The difficulty at this site is that it offers no single kind of chemistry. The target is a helix-turn-helix transcriptional regulator from Auritidibacter, a member of a family of DNA-binding proteins. The surface in question joins basic and polar helical residues to loops that carry acidic groups, a proline and a few exposed hydrophobic side chains. A binder has to cover greasy patches without burying unpaired charge, and to satisfy acidic and basic groups that lie close together. The binder here is a nanobody, whose three variable loops, CDR1, CDR2 and CDR3, usually do most of the contacting. Everything said below about structure or about changes in binding is the output of a computational model; none of it has been observed in an experiment.

The target sequence is: MNINTERAIAKKIQQLRLTRGWTYQALADRMKEAGHHIDPSGIHKTEKAGRRITVNELIGYTRAFDIRVTQLLGEPETPQEIAKHQNHKNLERLRHIAETAQHLYTQALQDTIGEQP
The starting nanobody, the first baseline, is: QVQLVESGGGLVQAGASLRLSCAASGSLSSDDIHEMGWYRQAPGKQRELVAAIGGYRGTTNYADSVKGRFTISRDRAKNMVYLQMNSLKPEDTAVYYCNFIYDEYGNVVDSWGQGTQVTVSS

Predicted starting complex, target first:
């Protein structure tokens, strides 16, 4: 892996840890349970100080977070890719609003045993 | 960003059961989901994890106070998560929040529901 890829993986590891409210110790404990030893200071250095990530550690992180390796390897998108996805996502959002409304209506109908014309 | 809609809360007597549901709005691939979970916050207390289920293997994690009584499950096709709450106690009274952790444009983000009140009377 080149240095940009390792920095992107390190950022994602930090995001995953923080969104779950985990300390460095908590993540190190889960890594150890998965058979992949790393001290809490090693995780801190990975996130903050450019410590290299071994293949074994990468697998340990995927087991600790219960995610696929591909979910750690994703690269940040370019501004053009983001704009393209935002346009597509606006259309998908509109479709989902309709589907969610239909789902909620169906639940309400089932609760009332209502007649339909 | 994904919006979450919770349902199934209410007022019940101790010993009763409730089933909470959470639906994600928007087009979210199950391959992008890292974790789904339920958290709760009682008045004057910090929000705490109740139960979580992993996005890949479906590994579950429960708070000690709810083990054996609560069950988290998911519907991968509908991107829904459920919390079956059995043998409810007054101590379970709280606002329950649904949380999804997922990928969006190469970043890990999360979304929270608005919360649903669960009240257990003695």
């Amino acid at each position: 892996m080149n240095i940009n890829t390792e920095r992107a993986i390190a950022k994602k590891i930090q995001q995953l840890r923080l969104t779950r409210g985990w300390t460095y110790q908590a993540l190190a404990d889960r890594m150890k349970e998965a058979g992949h030893h790393i001290d809490p200071s090693g995780i801190h250095k990975t996130e903050k100080a450019g410590r290299r990530i071994t293949v074994n550690e990468l697998i340990g992180y995927t087991r600790a977070f219960d995610i696929r390796v591909t979910q750690l390897l994703g690269e940040p998108e370019t501004p053009q890719e983001i704009a393209k996805h935002q346009n597509h996502k606006n259309l998908e959002r509109l479709r989902h609003i309709a589907e969610t409304a239909q789902h909620l209506y169906t639940q309400a109908l089932q609760d009332t045993i209502g007649e339909q014309p | 960003q994904v919006q979450l809609v919770e349902s199934g809360g209410g007022l019940v007597q101790a010993g009763a059961s409730l089933r909470l549901s959470c639906a994600a709005s928007g087009s979210l691939s199950s391959d992008d989901i890292h974790e789904m979970g339920w958290y709760r916050q009682a008045p004057g207390k910090q929000r705490e994890l109740v139960a979580a289920i992993g996005g890949y293997r479906g590994t579950t994690n429960y708070a000690d106070s709810v083990k054996g009584r609560f069950t988290i499950s998911r519907d991968r096709a509908k991107n829904m998560v459920y919390l079956q709450m059995n043998s409810l106690k007054p101590e379970d009274t709280a606002v329950y929040y649904c949380n999804f952790i997922y990928d969006e444009y190469g970043n890990v983000v999360d979304s929270w529901g608005q919360g649903t009140q669960v009240t257990v009377s003695s």

The target's Lys12, Gln15, Leu16, Thr19 and Arg20 lie on helical surface, as do Gln71, Ile82, His85 and Gln86. Asp66, Ile67 and Arg68 sit in one loop, and Glu75, Pro76 and Glu77 in another. The model does not place the starting binder on the target with confidence, so its contacts cannot be read. Each trial is compared with the baseline of the moment.

Trial 1 makes two substitutions, tyrosine 56 to aspartate in CDR2 and tyrosine 105 to histidine in CDR3. The binder with this pair is predicted to underperform the baseline, which stays unchanged. Neither version has a dependable pose, so contacts cannot explain the result. One may infer that giving up two tyrosines, with their broad and partly polar rings, costs useful surface.

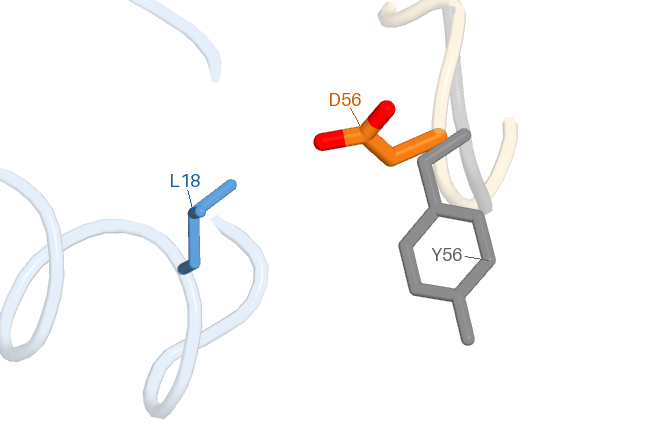
Close-up of tyrosine 56 to aspartate near the target's Leu18, with the old side chain gray, the new one orange and the target blue. Each close-up shows one of several predicted models, with close polar atoms joined by dashes; the description keeps to bonds found in a majority of the models.

Trial 2 is a single substitution in CDR2, glycine 54 to histidine. It is flagged as a predicted loss of affinity, and the baseline stands. No reliable contact is seen before or after. Histidine brings a bulky ring where glycine has no side chain, and a plausible inference is that the loop has little room for it.

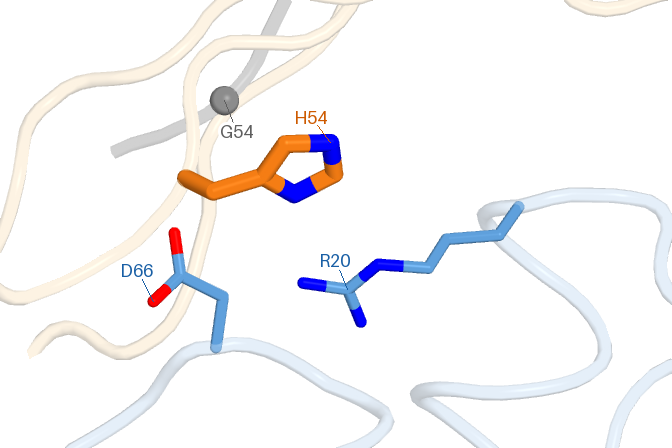
Close-up of glycine 54 to histidine, with the target's Arg20 and Asp66.

Trial 3 combines aspartate 31 to histidine and histidine 34 to glutamate in CDR1 with glycine 58 to arginine in CDR2. Together these are predicted to weaken binding, and the baseline is kept. The substitutions rearrange charge in two loops at once, which may be the trouble, but without a trustworthy pose the effect cannot be assigned to any of them.

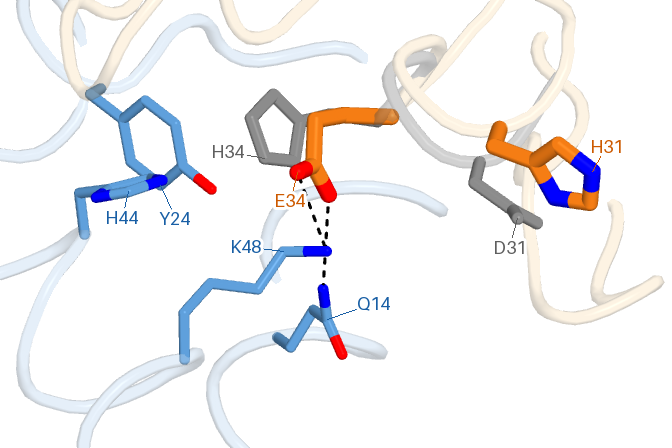
Close-up of histidine 34 to glutamate and aspartate 31 to histidine, with the target's Gln14, Tyr24, His44 and Lys48.

Trial 4 changes isoleucine 33 to asparagine in CDR1. The binder with this substitution is expected to underperform the baseline, which carries on. The contacts are again unresolved. The likely cost, by inference, is a polar amide placed where a hydrophobic side chain had been.

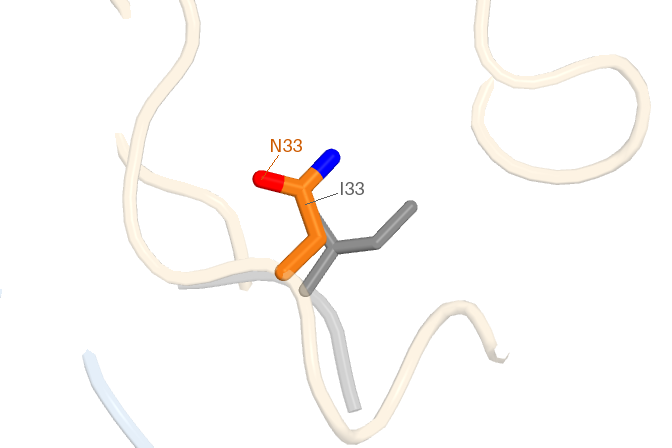
Close-up of isoleucine 33 to asparagine, with no target residue close enough to be drawn.

Trial 5 brings together glycine 26 to arginine in CDR1 with glycine 54 to leucine and tyrosine 56 to proline in CDR2. The flag is a predicted affinity loss, and the baseline is retained. Two glycines gain large side chains and a tyrosine loses its ring. Any of these could matter, and the uncertain poses do not separate them.

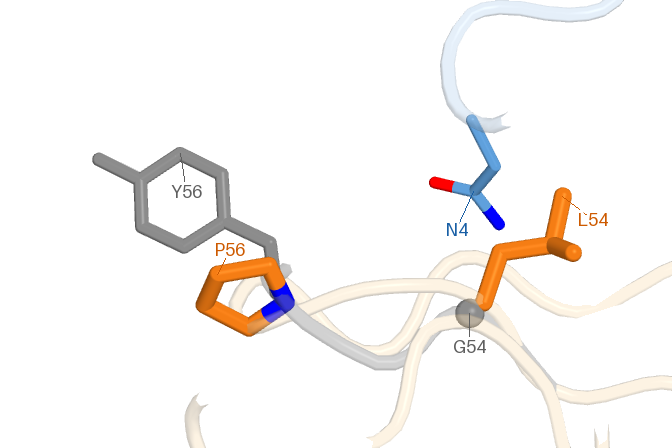
Close-up of tyrosine 56 to proline and glycine 54 to leucine, with the target's Asn4.

Trial 6 pairs glycine 26 to phenylalanine in CDR1 with arginine 57 to tyrosine in CDR2. This pair is predicted to leave binding about as it is, and it is not carried forward. In the variant's model, Tyr57 of the binder lies against the target's Arg63 and Asp66 and makes a backbone hydrogen bond to Asp66, while Phe26 has no lasting contact. Since the baseline's own contacts are unknown, nothing shows whether these are gains.

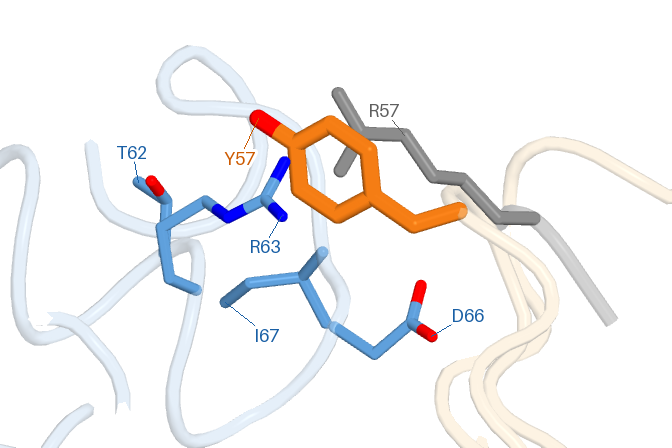
Close-up of arginine 57 to tyrosine, with the target's Thr62, Arg63, Asp66 and Ile67.

Trial 7 joins isoleucine 33 to glycine in CDR1 with threonine 59 to isoleucine in CDR2. The resulting binder is predicted to match the baseline, which remains in place. One substitution removes hydrophobic surface and the other adds some, so the two may offset each other, though no dependable contact supports that reading.

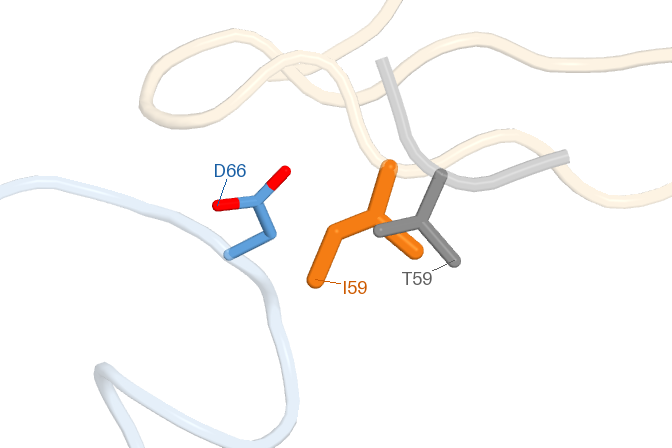
Close-up of threonine 59 to isoleucine, with the target's Asp66.

Trial 8 substitutes glutamate 35 to tryptophan in CDR1 and tyrosine 56 to glutamate in CDR2. The flag reads as a predicted loss of affinity, and the baseline is unchanged. The pair removes an acidic group from one loop and puts one in the other, in place of an aromatic ring. The poses are too uncertain to say which change costs more.

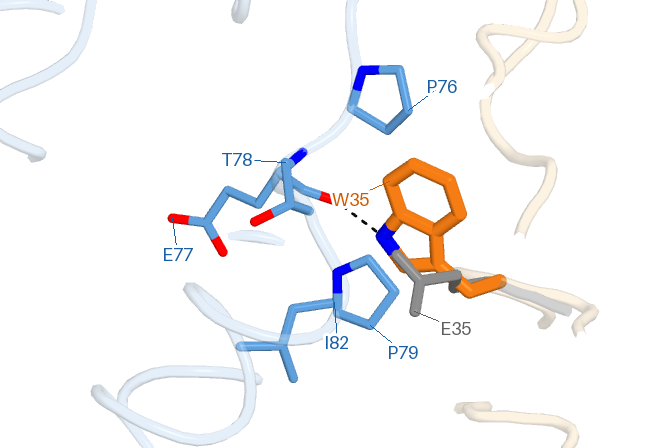
Close-up of glutamate 35 to tryptophan, with the target's Pro76, Glu77, Thr78, Pro79 and Ile82.

Trial 9 works entirely in CDR3, with isoleucine 101 to tyrosine, asparagine 107 to histidine and valine 108 to tryptophan. The triple variant is predicted to bind less well than the baseline, which is kept. All three introduce rings, two of them in place of compact aliphatic side chains. Crowding is a reasonable inference, but no clear contacts confirm it.

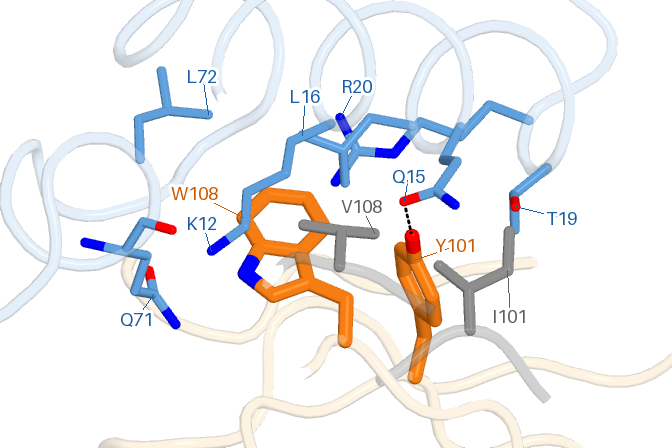
Close-up of valine 108 to tryptophan and isoleucine 101 to tyrosine, with the target's Lys12, Gln15, Leu16, Thr19, Arg20, Gln71 and Leu72.

Trial 10 places tyrosine 56 to histidine in CDR2 beside glycine 106 to proline in CDR3. Together they are expected to underperform the baseline, and they are set aside. Proline stiffens a backbone that glycine leaves flexible, which could disturb CDR3, but the histidine arrives with it and the contacts settle nothing.

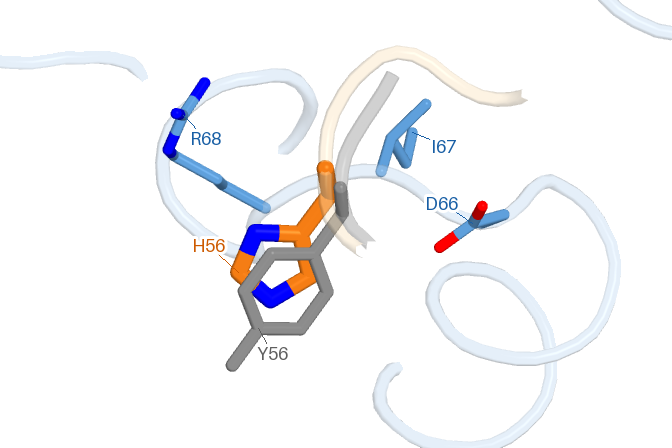
Close-up of tyrosine 56 to histidine, with the target's Asp66, Ile67 and Arg68.

Trial 11 makes three substitutions, tyrosine 56 to phenylalanine and arginine 57 to histidine in CDR2, and tyrosine 105 to tryptophan in CDR3. Binding is predicted to weaken, so the baseline holds. The rings at 56 and 105 survive while both hydroxyl groups go. Losing that polarity may contribute, as may the change at 57; the unresolved poses leave the question open.

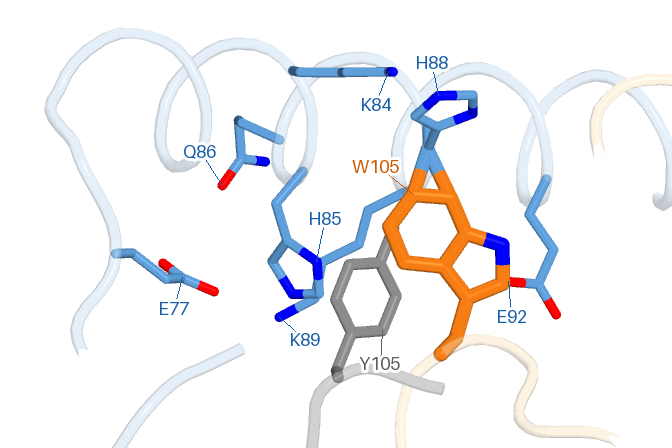
Close-up of tyrosine 105 to tryptophan, with the target's Glu77, His85, Gln86, Lys89 and neighboring residues.

Trial 12 returns to CDR1 with two adjacent substitutions, histidine 34 to leucine and glutamate 35 to arginine. The flag is a large predicted gain in affinity, and this variant becomes the baseline. It also has a confident pose. Leu34 of the binder rests on the target's Ile67 and Gln71, a natural match for a nonpolar side chain. Arg35 lies along the target's Arg20, where two positive charges sit close together, so its contribution is harder to infer. The two arrive together, and the trial does not divide the credit.

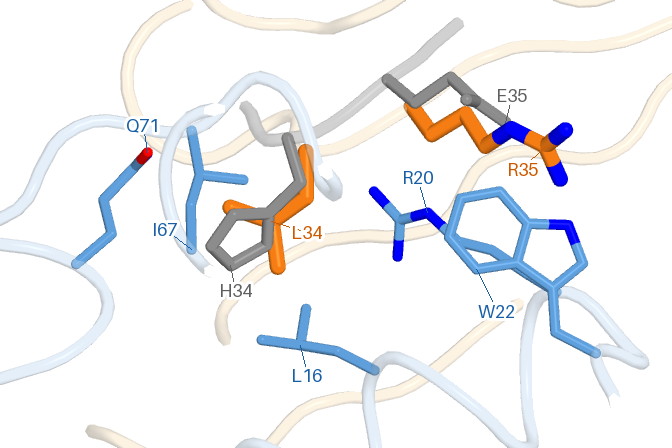
Close-up of histidine 34 to leucine and glutamate 35 to arginine, with the target's Leu16, Arg20, Trp22, Ile67 and Gln71.

Trial 13 alters only the new residue at position 34, leucine to lysine. The variant is predicted to fall far behind the baseline, which stays with leucine. The leucine's contact with the target's Ile67 and Gln71 is gone, along with the confident pose itself. The inference is simple: a charged side chain is a poor replacement for a hydrophobic one beside isoleucine.

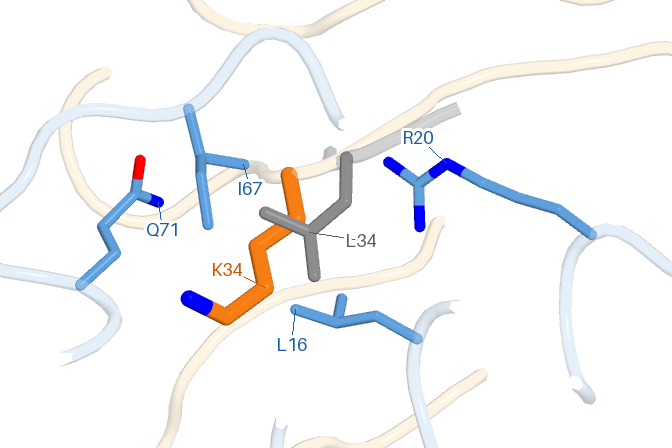
Close-up of leucine 34 to lysine, with the target's Leu16, Arg20, Ile67 and Gln71.

Trial 14 is another single substitution, threonine 59 to proline in CDR2. It is predicted to strengthen binding, and it becomes part of the baseline. Thr59 had bonded to the target's Asp66 through both backbone and side chain; Pro59 only lies against that residue. In exchange, the backbones of Gly55 and Tyr56 now hydrogen-bond to Asp66, while Tyr105 loses its contact with the target's Ile82. The new backbone bonds plausibly make up for those lost.

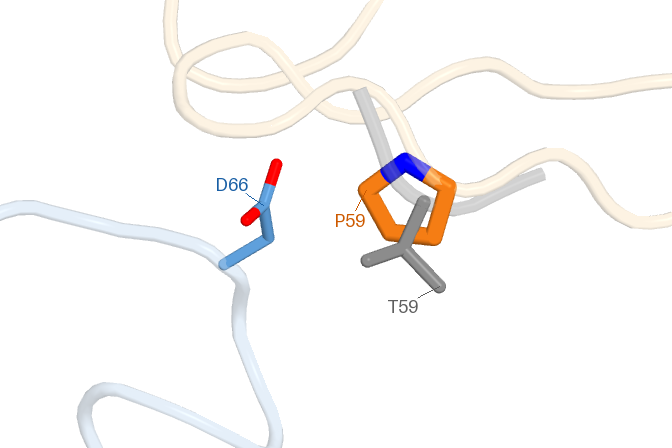
Close-up of threonine 59 to proline, with the target's Asp66.

Trial 15 tests glycine 55 to tyrosine and tyrosine 56 to phenylalanine in CDR2 with valine 108 to isoleucine in CDR3. The triple variant is expected to bind far less well, and the baseline is kept. Before the change, Gly55 and Tyr56 hold the target's Asp66 by backbone hydrogen bonds, Tyr56 also covers Ile67 and Arg68, and Val108 sits against Lys12, Gln15 and Leu16. Afterward no pose is reliable. The bulk added at glycine 55 is the most drastic change, but the blame cannot be isolated.

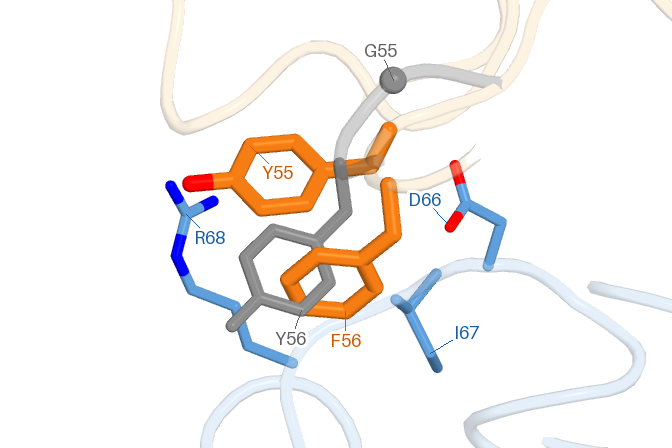
Close-up of tyrosine 56 to phenylalanine and glycine 55 to tyrosine, with the target's Asp66, Ile67 and Arg68.

Trial 16 combines arginine 35 to tyrosine in CDR1, glycine 55 to asparagine in CDR2 and aspartate 110 to glutamine in CDR3. The flag is a large predicted loss, and the baseline does not move. The binder loses its confident placement, and with it Arg35's contact with the target's Arg20 and Gly55's backbone bond to Asp66. Asp110 had only a marginal contact with Thr19, so its loss seems the least likely cause.

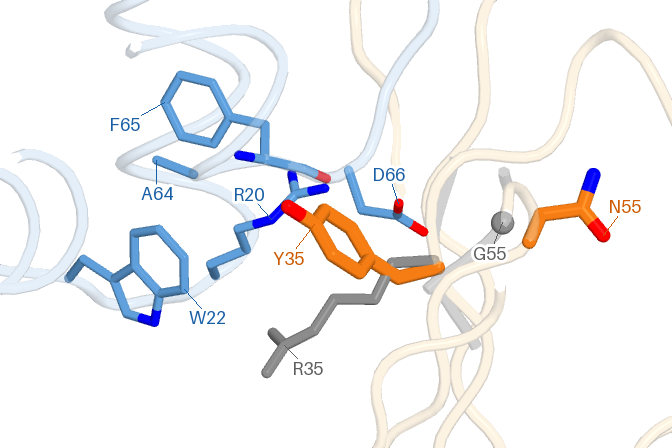
Close-up of arginine 35 to tyrosine and glycine 55 to asparagine, with the target's Arg20, Trp22, Ala64, Phe65 and Asp66.

Trial 17 substitutes leucine 34 to asparagine and arginine 35 to glutamine in CDR1, and aspartate 110 to glutamate in CDR3. This set is predicted to weaken binding greatly, and the baseline remains. Yet the contacts look respectable. Asn34 touches the target's Leu16 and Ile67 and hydrogen-bonds to Arg20 and Gln71, Gln35 hydrogen-bonds to Arg20, and the binder's Asp103 gains a bond to Gln71. The contacts alone do not explain the loss; one inference is that a polar amide pays a price against leucine and isoleucine.

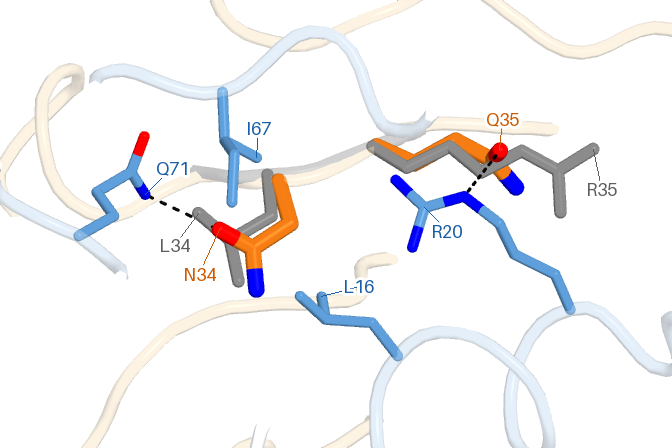
Close-up of leucine 34 to asparagine and arginine 35 to glutamine, with the target's Leu16, Arg20, Ile67 and Gln71.

Trial 18 changes tyrosine 56 to proline and arginine 57 to valine in CDR2, and aspartate 110 to histidine in CDR3. The variant is predicted to trail the baseline by a wide margin and is dropped. In the baseline, Tyr56 and Arg57 both make backbone hydrogen bonds to the target's Asp66, and the tyrosine also covers Ile67 and Arg68. None of this survives in a confident pose. Loss of the tyrosine's surface probably contributes, though three changes are mixed here.

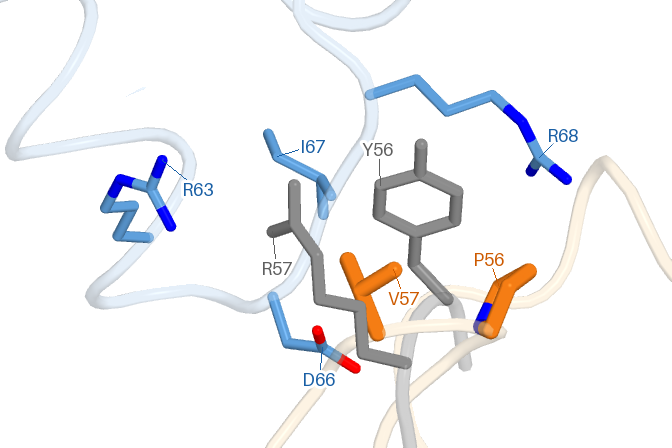
Close-up of tyrosine 56 to proline and arginine 57 to valine, with the target's Arg63, Asp66, Ile67 and Arg68.

Trial 19 joins asparagine 61 to serine in CDR2 with glutamate 104 to tyrosine and asparagine 107 to tyrosine in CDR3. The flag is a predicted gain in affinity, and the variant becomes the baseline. Tyr104 hydrogen-bonds to the target's Gln86. Tyr107 covers Pro76, and its side chain bonds to the backbone of Glu77. Nearby, Tyr105 now meets Glu77 and Ile82. The binder gives up a salt bridge from Asp103 to Lys12 and a backbone bond from Val108 to Gln15. Tyrosine offers both a ring and a hydroxyl, which plausibly suits this mixed surface; Ser61 has no lasting contact, but its share is untested.

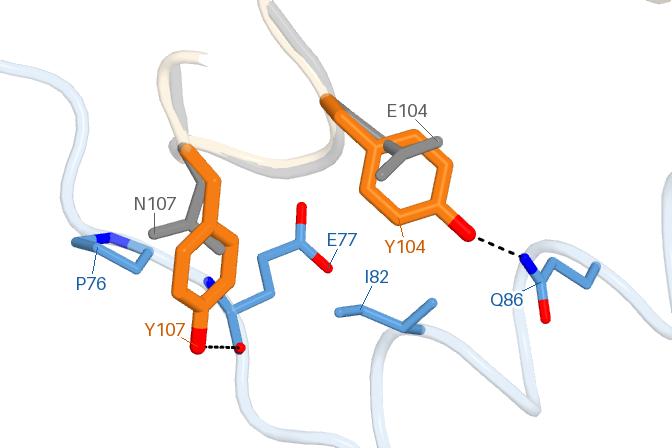
Close-up of asparagine 107 to tyrosine and glutamate 104 to tyrosine, with the target's Pro76, Glu77, Ile82 and Gln86.

This variant is the overall best. It keeps the substitutions of trials 12, 14 and 19, and is predicted to bind far better than the starting binder, with a confident interface.

The final binder sequence is: QVQLVESGGGLVQAGASLRLSCAASGSLSSDDILRMGWYRQAPGKQRELVAAIGGYRGPTSYADSVKGRFTISRDRAKNMVYLQMNSLKPEDTAVYYCNFIYDYYGYVVDSWGQGTQVTVSS

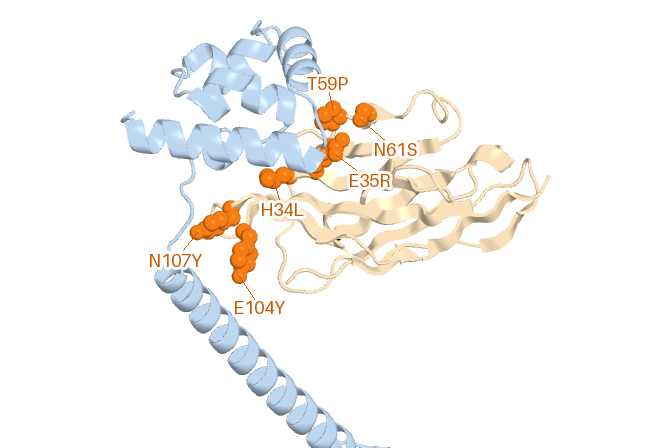
The whole final complex, with the target pale blue, the binder pale orange and the side chains that differ from the start shown as orange spheres.

What the predictions favor is a division of labor among the three loops. In CDR1, position 34 wants a hydrophobic side chain against the target's Ile67 and Gln71: lysine alone undoes the gain, and asparagine and glutamate fare badly in company. Arginine at 35 belongs to the best design, but its benefit is never separated from that of leucine 34, and it sits near the like-charged Arg20. Asp31 is worth keeping for its salt bridge with Arg68.

CDR2 works largely through its backbone, with residues 55 to 58 all hydrogen-bonding to Asp66. Small glycines at 54 and 55 appear to suit this arrangement; histidine at 54 is unfavorable by itself, while the other replacements are tested only in combinations. Tyrosine at 56 covers Asp66, Ile67 and Arg68, and no set that replaces it improves on its baseline. Proline at 59 is favored on its own evidence.

In CDR3, tyrosines at 104, 105 and 107 suit the surface formed by Pro76, Glu77, Ile82, His85 and Gln86, although the gain at 104 and 107 comes from a joint change. Compact hydrophobic residues at 101 and 108 fit against the first helical patch, from Lys12 to Arg20. The things to avoid are charged or polar groups facing Ile67, bulk at the CDR2 glycines, and the loss of tyrosine 56. Where substitutions were made together, these remain leanings rather than rules.